Designing a minibinder against a HicB family protein

The target was a HicB family protein from Pseudomonadota: MSDFLKYKGYLGSVEYSADDNCLFGKVMFIKSLLMYEGETLQELEEMFHETIDEYLADCEAEGIKPNVPCSGVLNLRLGHSRHLAVAEQANKLGVSINELICSAIDTRLNLCPPNGL

The starting binder was: MSEEEKAEVYKDVRRLRRIVVRIHRENGASEATIQAIKNASMEGLMYWAARAGPLAAHQALRLKKLLEEI

A model of the two together, with the target as the first chain:
Amino acid sequence: MSDFLKYKGYLGSVEYSADDNCLFGKVMFIKSLLMYEGETLQELEEMFHETIDEYLADCEAEGIKPNVPCSGVLNLRLGHSRHLAVAEQANKLGVSINELICSAIDTRLNLCPPNGL
Amino acid sequence: MSEEEKAEVYKDVRRLRRIVVRIHRENGASEATIQAIKNASMEGLMYWAARAGPLAAHQALRLKKLLEEI
């Protein structure tokens, strides 16, 4: 799985169509189905940027709030044992459950944590 | 409109058609529908682009206007 293209907070896939002998992709993690294509990676990225710019312009013209990928909020079903364990550890460390989970995610994904946990 | 500009418009129409096909496939369109899109006139492509989404509809309209000036 290739890395995503990134532009203005959107992520775009990079895929190959053998039938059409071209690259294509879609904007990821939004409800709208926005697709683009190009003959080279450079053109694909240009078409991805153009697709996002046109989408945002269209939303602005219509007075519609654009769909954004991943709000930063999600529902988790931790199960009783994980929930209890996270609650106990968060209390011991003096942080919220949310802070503890975000720190664990940062560690697992090898991200630079914003709060230092 | 220059010959280079006309060629670019035709290329953009072909690109839009492929994108519209991929969108309808993603949404579960039948193979009969896919063939209809692939064989559609520009008017037919506008019909399918409108049902693919507002961005595709906008792109189809722009290209239709450009084609009318050729």
């Amino acid at each position: 799985m290739s890395d995503f293209l990134k532009y203005k907070g959107y992520l775009g896939s990079v895929e190959y169509s053998a039938d059409d002998n071209c690259l294509f992709g879609k904007v990821m993690f939004i409800k709208s189905l926005l697709m683009y294509e190009g003959e080279t990676l450079q053109e694909l990225e240009e078409m991805f940027h153009e697709t996002i710019d046109e989408y945002l312009a269209d939303c602005e013209a219509e007075g519609i709030k654009p769909n954004v990928p991943c709000s930063g909020v999600l529902n988790l079903r931790l199960g009783h044992s994980r929930h209890l364990a996270v609650a106990e550890q968060a209390n011991k460390l003096g942080v919220s459950i949310n802070e503890l989970i975000c720190s664990a995610i940062d560690t697992r994904l090898n991200l630079c944590p914003p709060n230092g946990l | 409109m220059s010959e280079e500009e006309k060629a670019e418009v035709y290329k953009d129409v072909r690109r839009l058609r492929r994108i519209v096909v991929r969108i309808h496939r993603e949404n579960g369109a039948s193979e009969a529908t896919i063939q209809a899109i692939k064989n559609a006139s520009m008017e037919g492509l506008m019909y399918w682009a409108a049902r693919a989404g507002p961005l595709a509809a906008h792109q189809a309209l722009r290209l239709k206007k450009l084609l009318e000036e050729i």

Every structure and binding effect described here was predicted by computation, and none was measured.

Round 1. L55I changed a leucine in binder helix 4 that rested against the target's Leu34, Glu54 and Tyr55. Predicted affinity came out about flat, so the starting design remained the baseline. Isoleucine kept the contacts with Glu54 and Tyr55 and traded Leu34 for the target's Asp58, suggesting that either aliphatic shape suited this spot.

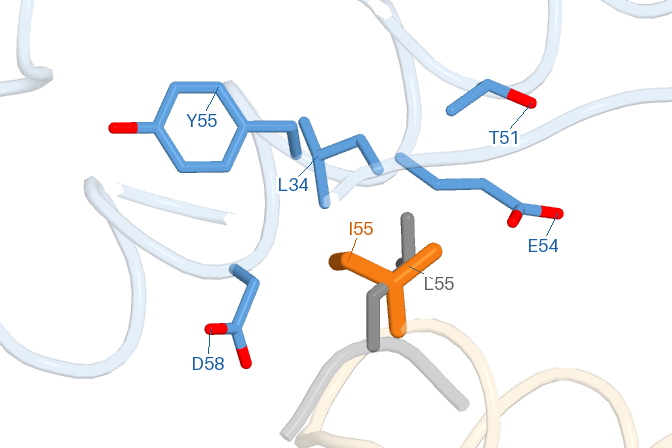
L55I, with the old side chain in gray, the new one in orange, and target residues including Leu34, Glu54 and Tyr55 in blue. These views use one predicted model apiece and draw its polar contacts as dashes; the text goes by what most predictions agree on, which may be fewer bonds.

Round 2. K11M+R18F replaced two positive residues in binder helix 1: Lys11 formed a salt bridge with the target's Glu43, while Arg18 bridged to its Glu37 and touched Asp20. Predicted binding was far worse than the baseline's. No reliable bound structure emerged, perhaps because hydrophobic side chains could not complement this acidic patch.

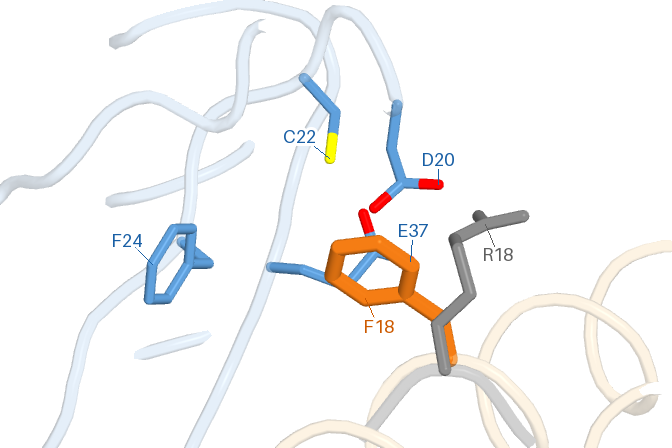
R18F beside target Asp20, Cys22, Phe24 and Glu37.

Round 3. Q59R replaced a helix 4 glutamine that hydrogen-bonded to the target's Glu54. Swapping in arginine was predicted to strengthen binding, and this became the baseline. Arg59 formed a salt bridge with target Glu54 and a hydrogen bond with Thr51, so its charge and reach probably both helped. The binder's Arg62 also paired with Glu54, and its His58 settled against target Asp58.

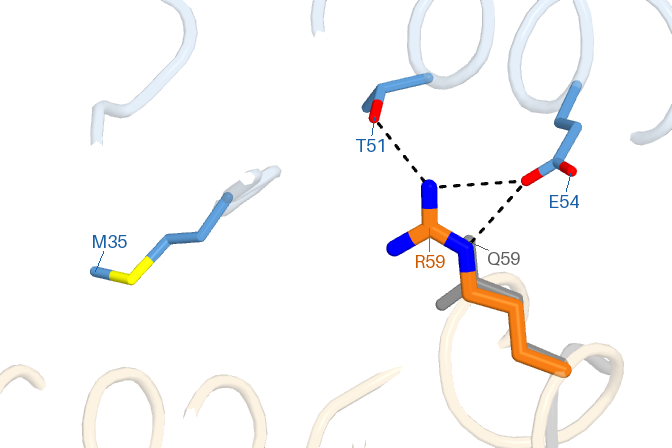
Q59R beside target Met35, Thr51 and Glu54.

Round 4. R18N+R22V+H58Y+R62H altered both contacting helices. The binder's Arg18 and Arg22 engaged target Asp20 and Glu37, with Arg22 also lying against Phe24 and Met35. Its His58 hydrogen-bonded to target Asp58, and its Arg62 paired with Glu54. As modelled, the variant looked likely to bind far less tightly than the baseline. It could not be placed with confidence, plausibly because so much charge pairing vanished together.

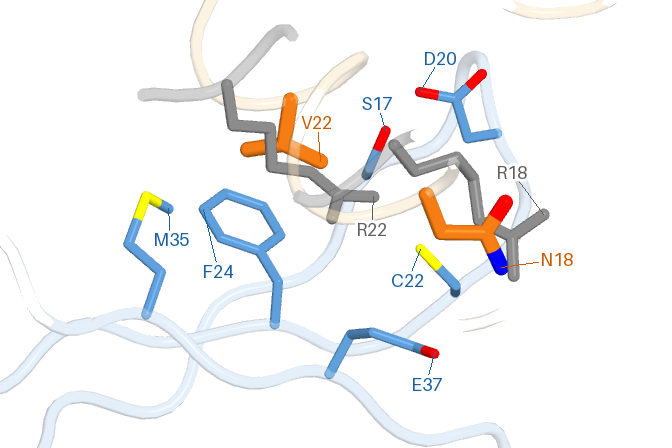
R22V and R18N near target Asp20, Phe24, Met35 and Glu37.

Round 5. R15Y+I19T+I23Y+R62H replaced arginines paired with the target's Glu37 and Glu43 (binder Arg15) and Glu54 (binder Arg62). It also changed isoleucines lying along target Met35 to Glu37 (binder Ile19) and against Leu33 and Met35 (binder Ile23). Predicted affinity fell sharply. With no dependable complex to inspect, lost salt bridges and disturbed hydrophobic packing both remained possible causes.

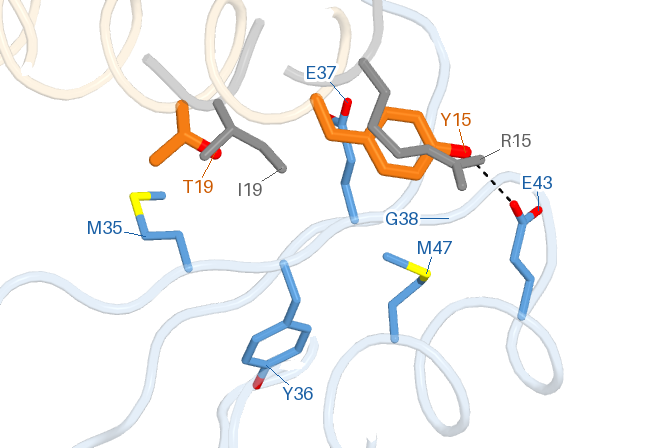
R15Y and I19T near target Met35, Tyr36, Glu37 and Glu43.

Round 6. A56Y+I70L changed an alanine in helix 4 and the binder's terminal residue, neither in steady contact with the target. Computed binding was better than the baseline's, and both substitutions were carried forward. Tyr56 hydrogen-bonded to the backbone of target Met35, and binder Leu55 gained contact with target Thr51 and Tyr55. Leu70 stayed out of the interface, making tyrosine the likelier contributor, though neither was tested alone.

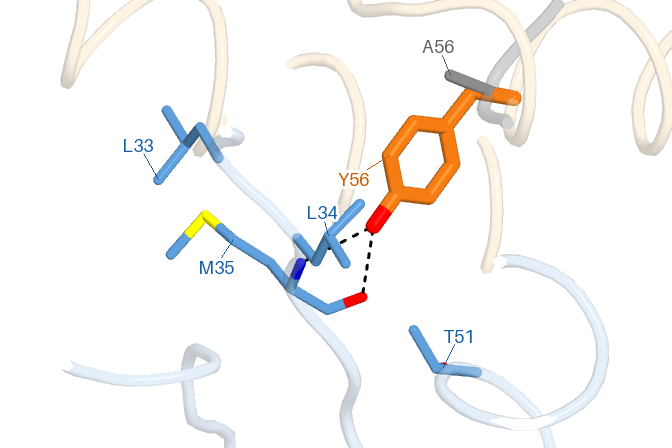
A56Y beside target Leu33, Leu34, Met35 and Thr51.

Round 7. R15T+I19W+I23D+Y56V changed the arginine paired with target Glu37 and Glu43, both isoleucines around target Met35, and the tyrosine bonded to that residue's backbone. These swaps were predicted to leave a far weaker binder. No trustworthy binding arrangement was found. Possible reasons included lost polar bonds, crowding by tryptophan and a negative charge facing hydrophobic side chains.

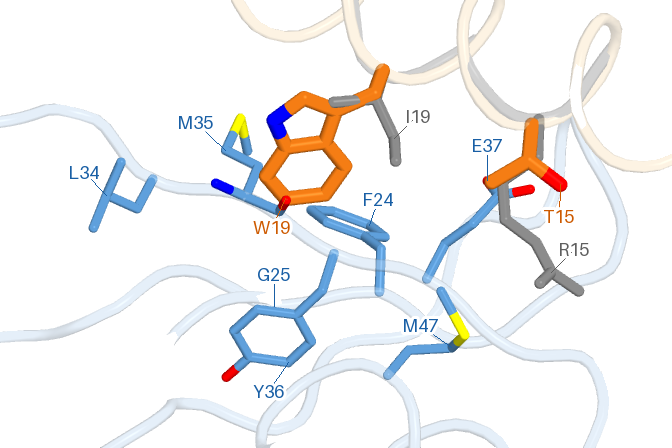
I19W and R15T, laid onto the earlier design's pose, near target Met35, Tyr36, Glu37 and Met47.

Round 8. I23V+M42F+L55I+H58K spanned several helices. The binder's Ile23 touched target Leu33 and Met35, its Leu55 touched Thr51, Glu54 and Tyr55, and its His58 hydrogen-bonded to Asp58. Met42, in binder helix 3, had no steady contact. The variant was expected to bind more tightly and became the baseline. Lys58 formed a salt bridge with target Asp58, Ile55 exchanged target Thr51 for Leu34, Val23 kept the same partners, and Phe42 gained none. The new charge pair was a plausible explanation, but it was not isolated.

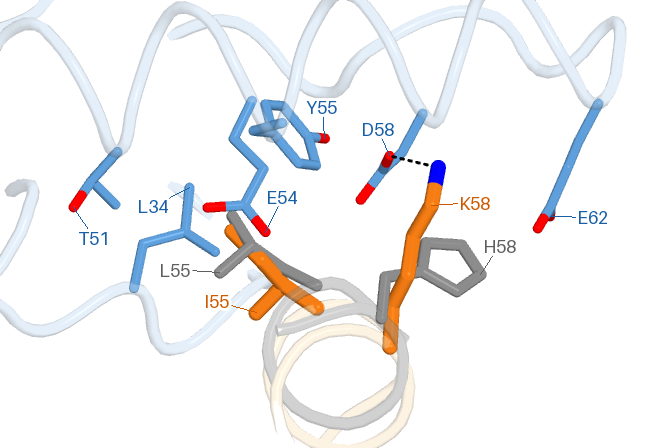
L55I and H58K near target Leu34, Glu54, Tyr55 and Asp58.

Round 9. V23A+T33E+A36E+I55H changed the valine against target Leu33 and Met35, the isoleucine against target Leu34, Glu54 and Tyr55, and two helix 2 residues without steady contacts. Predicted affinity dropped steeply. Ala23 only grazed its partners, His55 lost target Tyr55, and the glutamates made no lasting contact. Thinner hydrophobic packing may have been responsible, although extra negative charge near an acidic target could also have hurt.

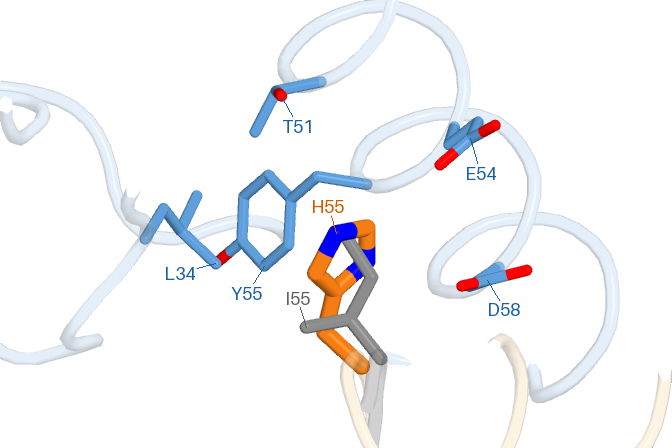
I55H beside target Leu34, Glu54 and Tyr55.

Round 10. V23I restored isoleucine where valine touched the target's Leu33 and Met35. Predicted binding was on par with the baseline's, so valine stayed. Isoleucine met the same partners, while small contacts appeared elsewhere and binder Tyr56 lost its bond to the Leu33 backbone. Either branched side chain apparently covered this hydrophobic patch adequately.

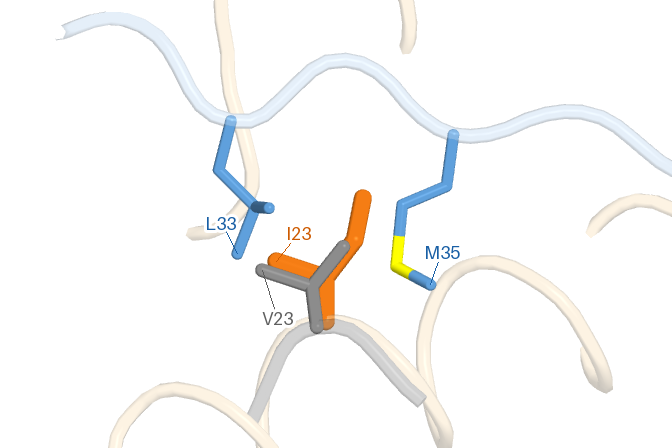
V23I beside target Leu33 and Met35.

Round 11. R18H replaced the arginine that touched target Asp20 and formed a salt bridge with Glu37. Swapping in histidine was predicted to leave an about equally good binder, and the baseline stood. His18 touched both acids and hydrogen-bonded to Glu37, while binder Lys11 regained its bridge to target Glu43. A polar contact seemed able to stand in for the salt bridge here.

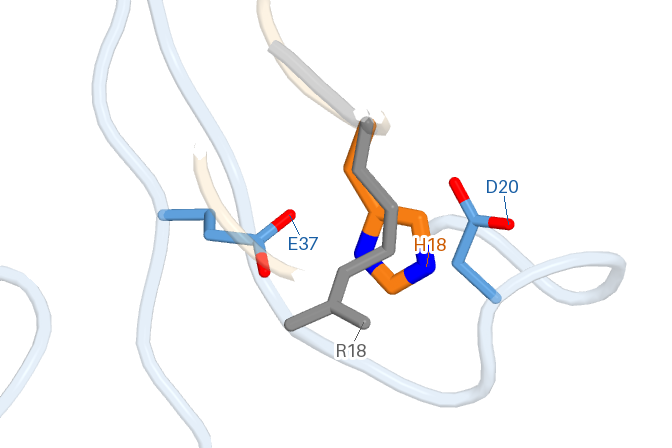
R18H beside target Asp20 and Glu37.

Round 12. R18G removed that same side chain from beside target Asp20 and Glu37. Taken alone, this substitution was expected to loosen binding. Glycine hardly reached Glu37, the binder's Arg15 lost its hold on that residue too, and Tyr56 lost its bond to target Leu33. Position 18 probably needed a side chain able to engage the acids, and glycine may also have destabilized the helix.

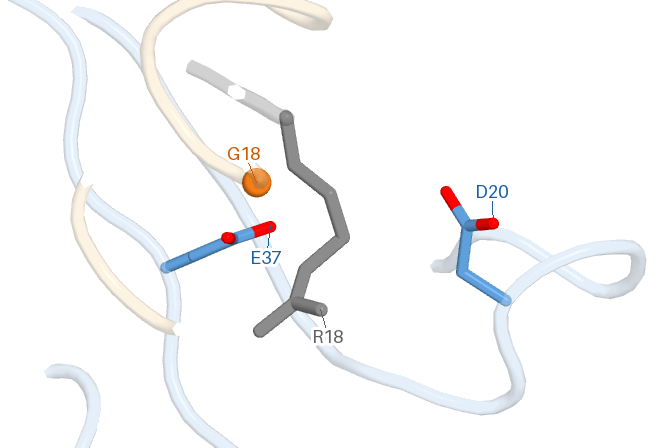
R18G beside target Asp20 and Glu37.

Round 13. R15K+R22Y+V23I+Y56H changed arginines bridging to the target's Asp20, Glu37 and Glu43, along with the valine and tyrosine that held its Leu33 and Met35. Predicted affinity went down. Lys15 preserved its salt bridges, while Tyr22 instead hydrogen-bonded to target Ser17 and Asp20 and packed broadly. Ile23 touched only Met35, which His56 scarcely reached. Losing the charge at 22 and the backbone bonds at 56 may have outweighed the new contacts.

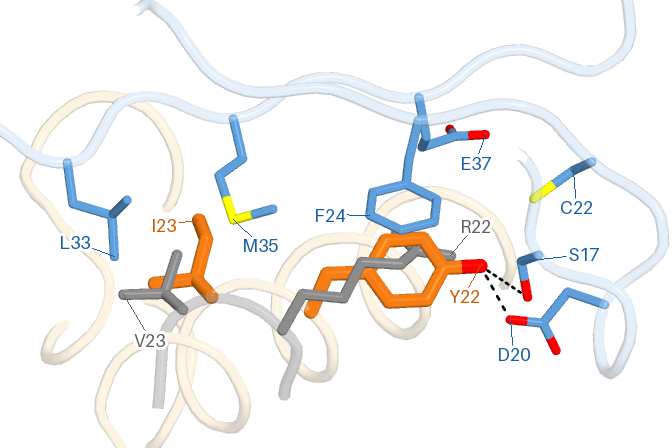
R22Y and V23I near target Ser17, Asp20, Phe24, Leu33 and Met35.

Round 14. R18N+R22M+N27V+R59N replaced the arginines at target Asp20 and Glu37, an asparagine brushing target Leu33, and the arginine holding target Thr51 and Glu54. Modelled binding was far worse than the baseline's. Asn18 hydrogen-bonded to Glu37 and Met22 retained packing without salt bridges, but Asn59 had no steady partner and binder Arg62 released Glu54. New salt bridges from the binder's Lys11 and Arg25 apparently could not make up for those lost.

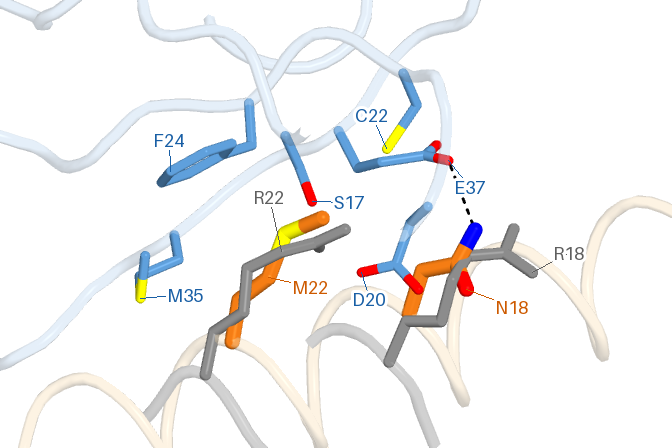
R22M and R18N near target Asp20, Phe24, Met35 and Glu37.

Round 15. R15Y+E26R+Y56K+R59Y changed the binder's Glu26, which paired with target Lys26 and touched Leu33, together with the backbone-bonding tyrosine and arginines bridging to target Glu37, Glu43 and Glu54. The swaps were predicted to weaken the binder greatly. No credible complex formed, so repulsion between Arg26 and target Lys26, on top of lost salt bridges, was only a possible explanation.

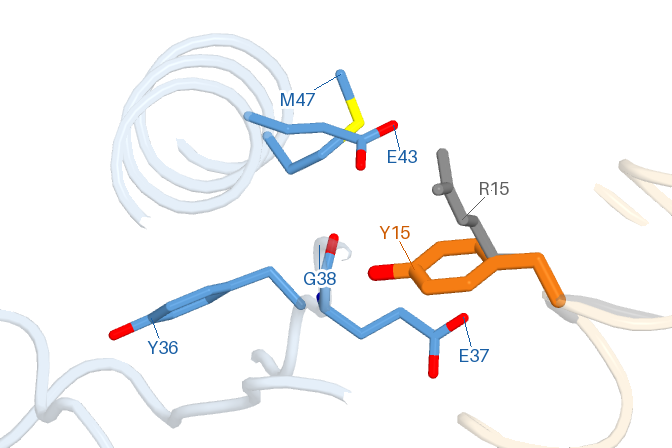
R15Y, laid onto the earlier design's pose, near target Glu37, Glu43 and Met47.

Round 16. R15H+Y56W replaced the arginine bridging to target Glu37 and Glu43 and the tyrosine bonded to the backbone of target Leu33 and Met35. In the prediction, this variant bound far less tightly. His15 touched Glu37 without any salt bridge, and Trp56 leaned on target Leu34 and Met35 without the hydrogen bonds. Packing seemed a poor replacement for these polar interactions, though each substitution's share was unclear.

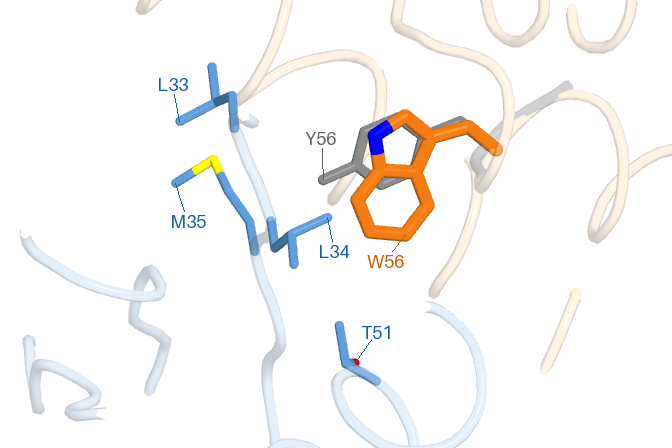
Y56W beside target Leu33, Leu34, Met35 and Thr51.

Round 17. D12E+V23I+T33I+P54K changed the valine against target Leu33 and Met35 and three binder residues lacking steady contacts. Computed affinity declined. Ile23 kept the same partners and Lys54 gained a salt bridge with target Glu62, while binder Tyr56 lost its Leu33 bond and Arg59 packed less against target Glu54. These mixed changes did not clearly explain the result.

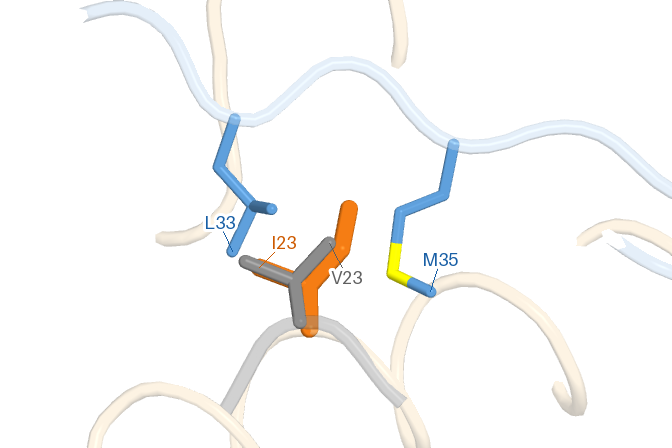
V23I beside target Leu33 and Met35.

Round 18. Y56P+R59Q replaced the tyrosine bonded to the backbone of target Leu33 and Met35 and the arginine holding target Thr51 and Glu54. Predicted binding was far worse than the baseline's. Pro56 made no steady contact, Gln59 offered only a hydrogen bond to Glu54, and binder Arg15 lost its bridge to target Glu37. These losses probably added up, and proline may also have distorted helix 4.

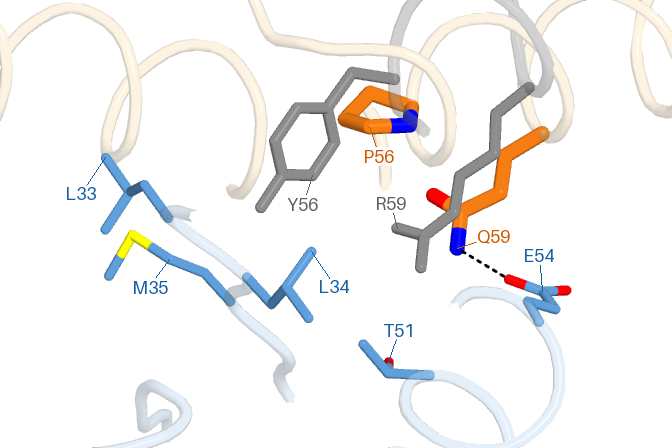
R59Q and Y56P near target Leu33, Met35, Thr51 and Glu54.

The best design came from round 8 and carried I23V+M42F+L55I+A56Y+H58K+Q59R+I70L. It had a confidently modelled interface and was predicted to bind far better than the start.

Its sequence was: MSEEEKAEVYKDVRRLRRIVVRVHRENGASEATIQAIKNASFEGLMYWAARAGPIYAKRALRLKKLLEEL

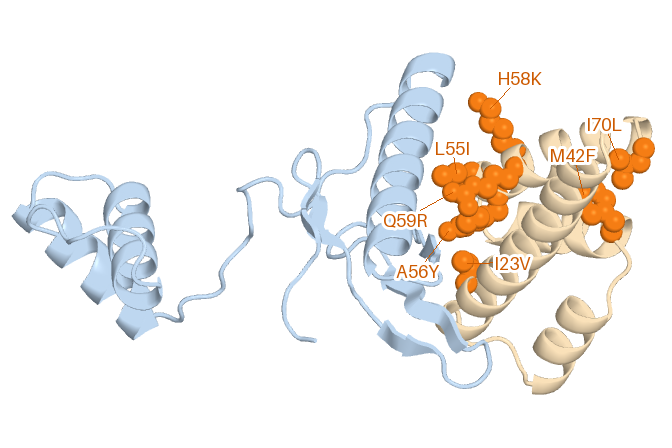
The final complex, with the target in pale blue, the binder in pale orange and side chains that differ from the start as orange spheres.

Overall, the predictions favored positive charges surrounding a modest hydrophobic patch. On binder helix 1, that meant Arg15 and Arg22 facing the target's Asp20, Glu37 and Glu43, with arginine or histidine at 18. The binder's Ile19 and a valine or isoleucine at 23 covered the region around target Met35, and its Glu26 paired with target Lys26.

On helix 4, they favored leucine or isoleucine at 55, a tyrosine at 56 reaching the target's backbone, lysine at 58 facing target Asp58, and arginines at 59 and 62 facing target Glu54. Only the gain from Arg59 was isolated by a single substitution. The predictions disfavored glycine at 18, as well as combinations that stripped away salt bridges, gave up Tyr56, or put very small or polar residues at the hydrophobic positions.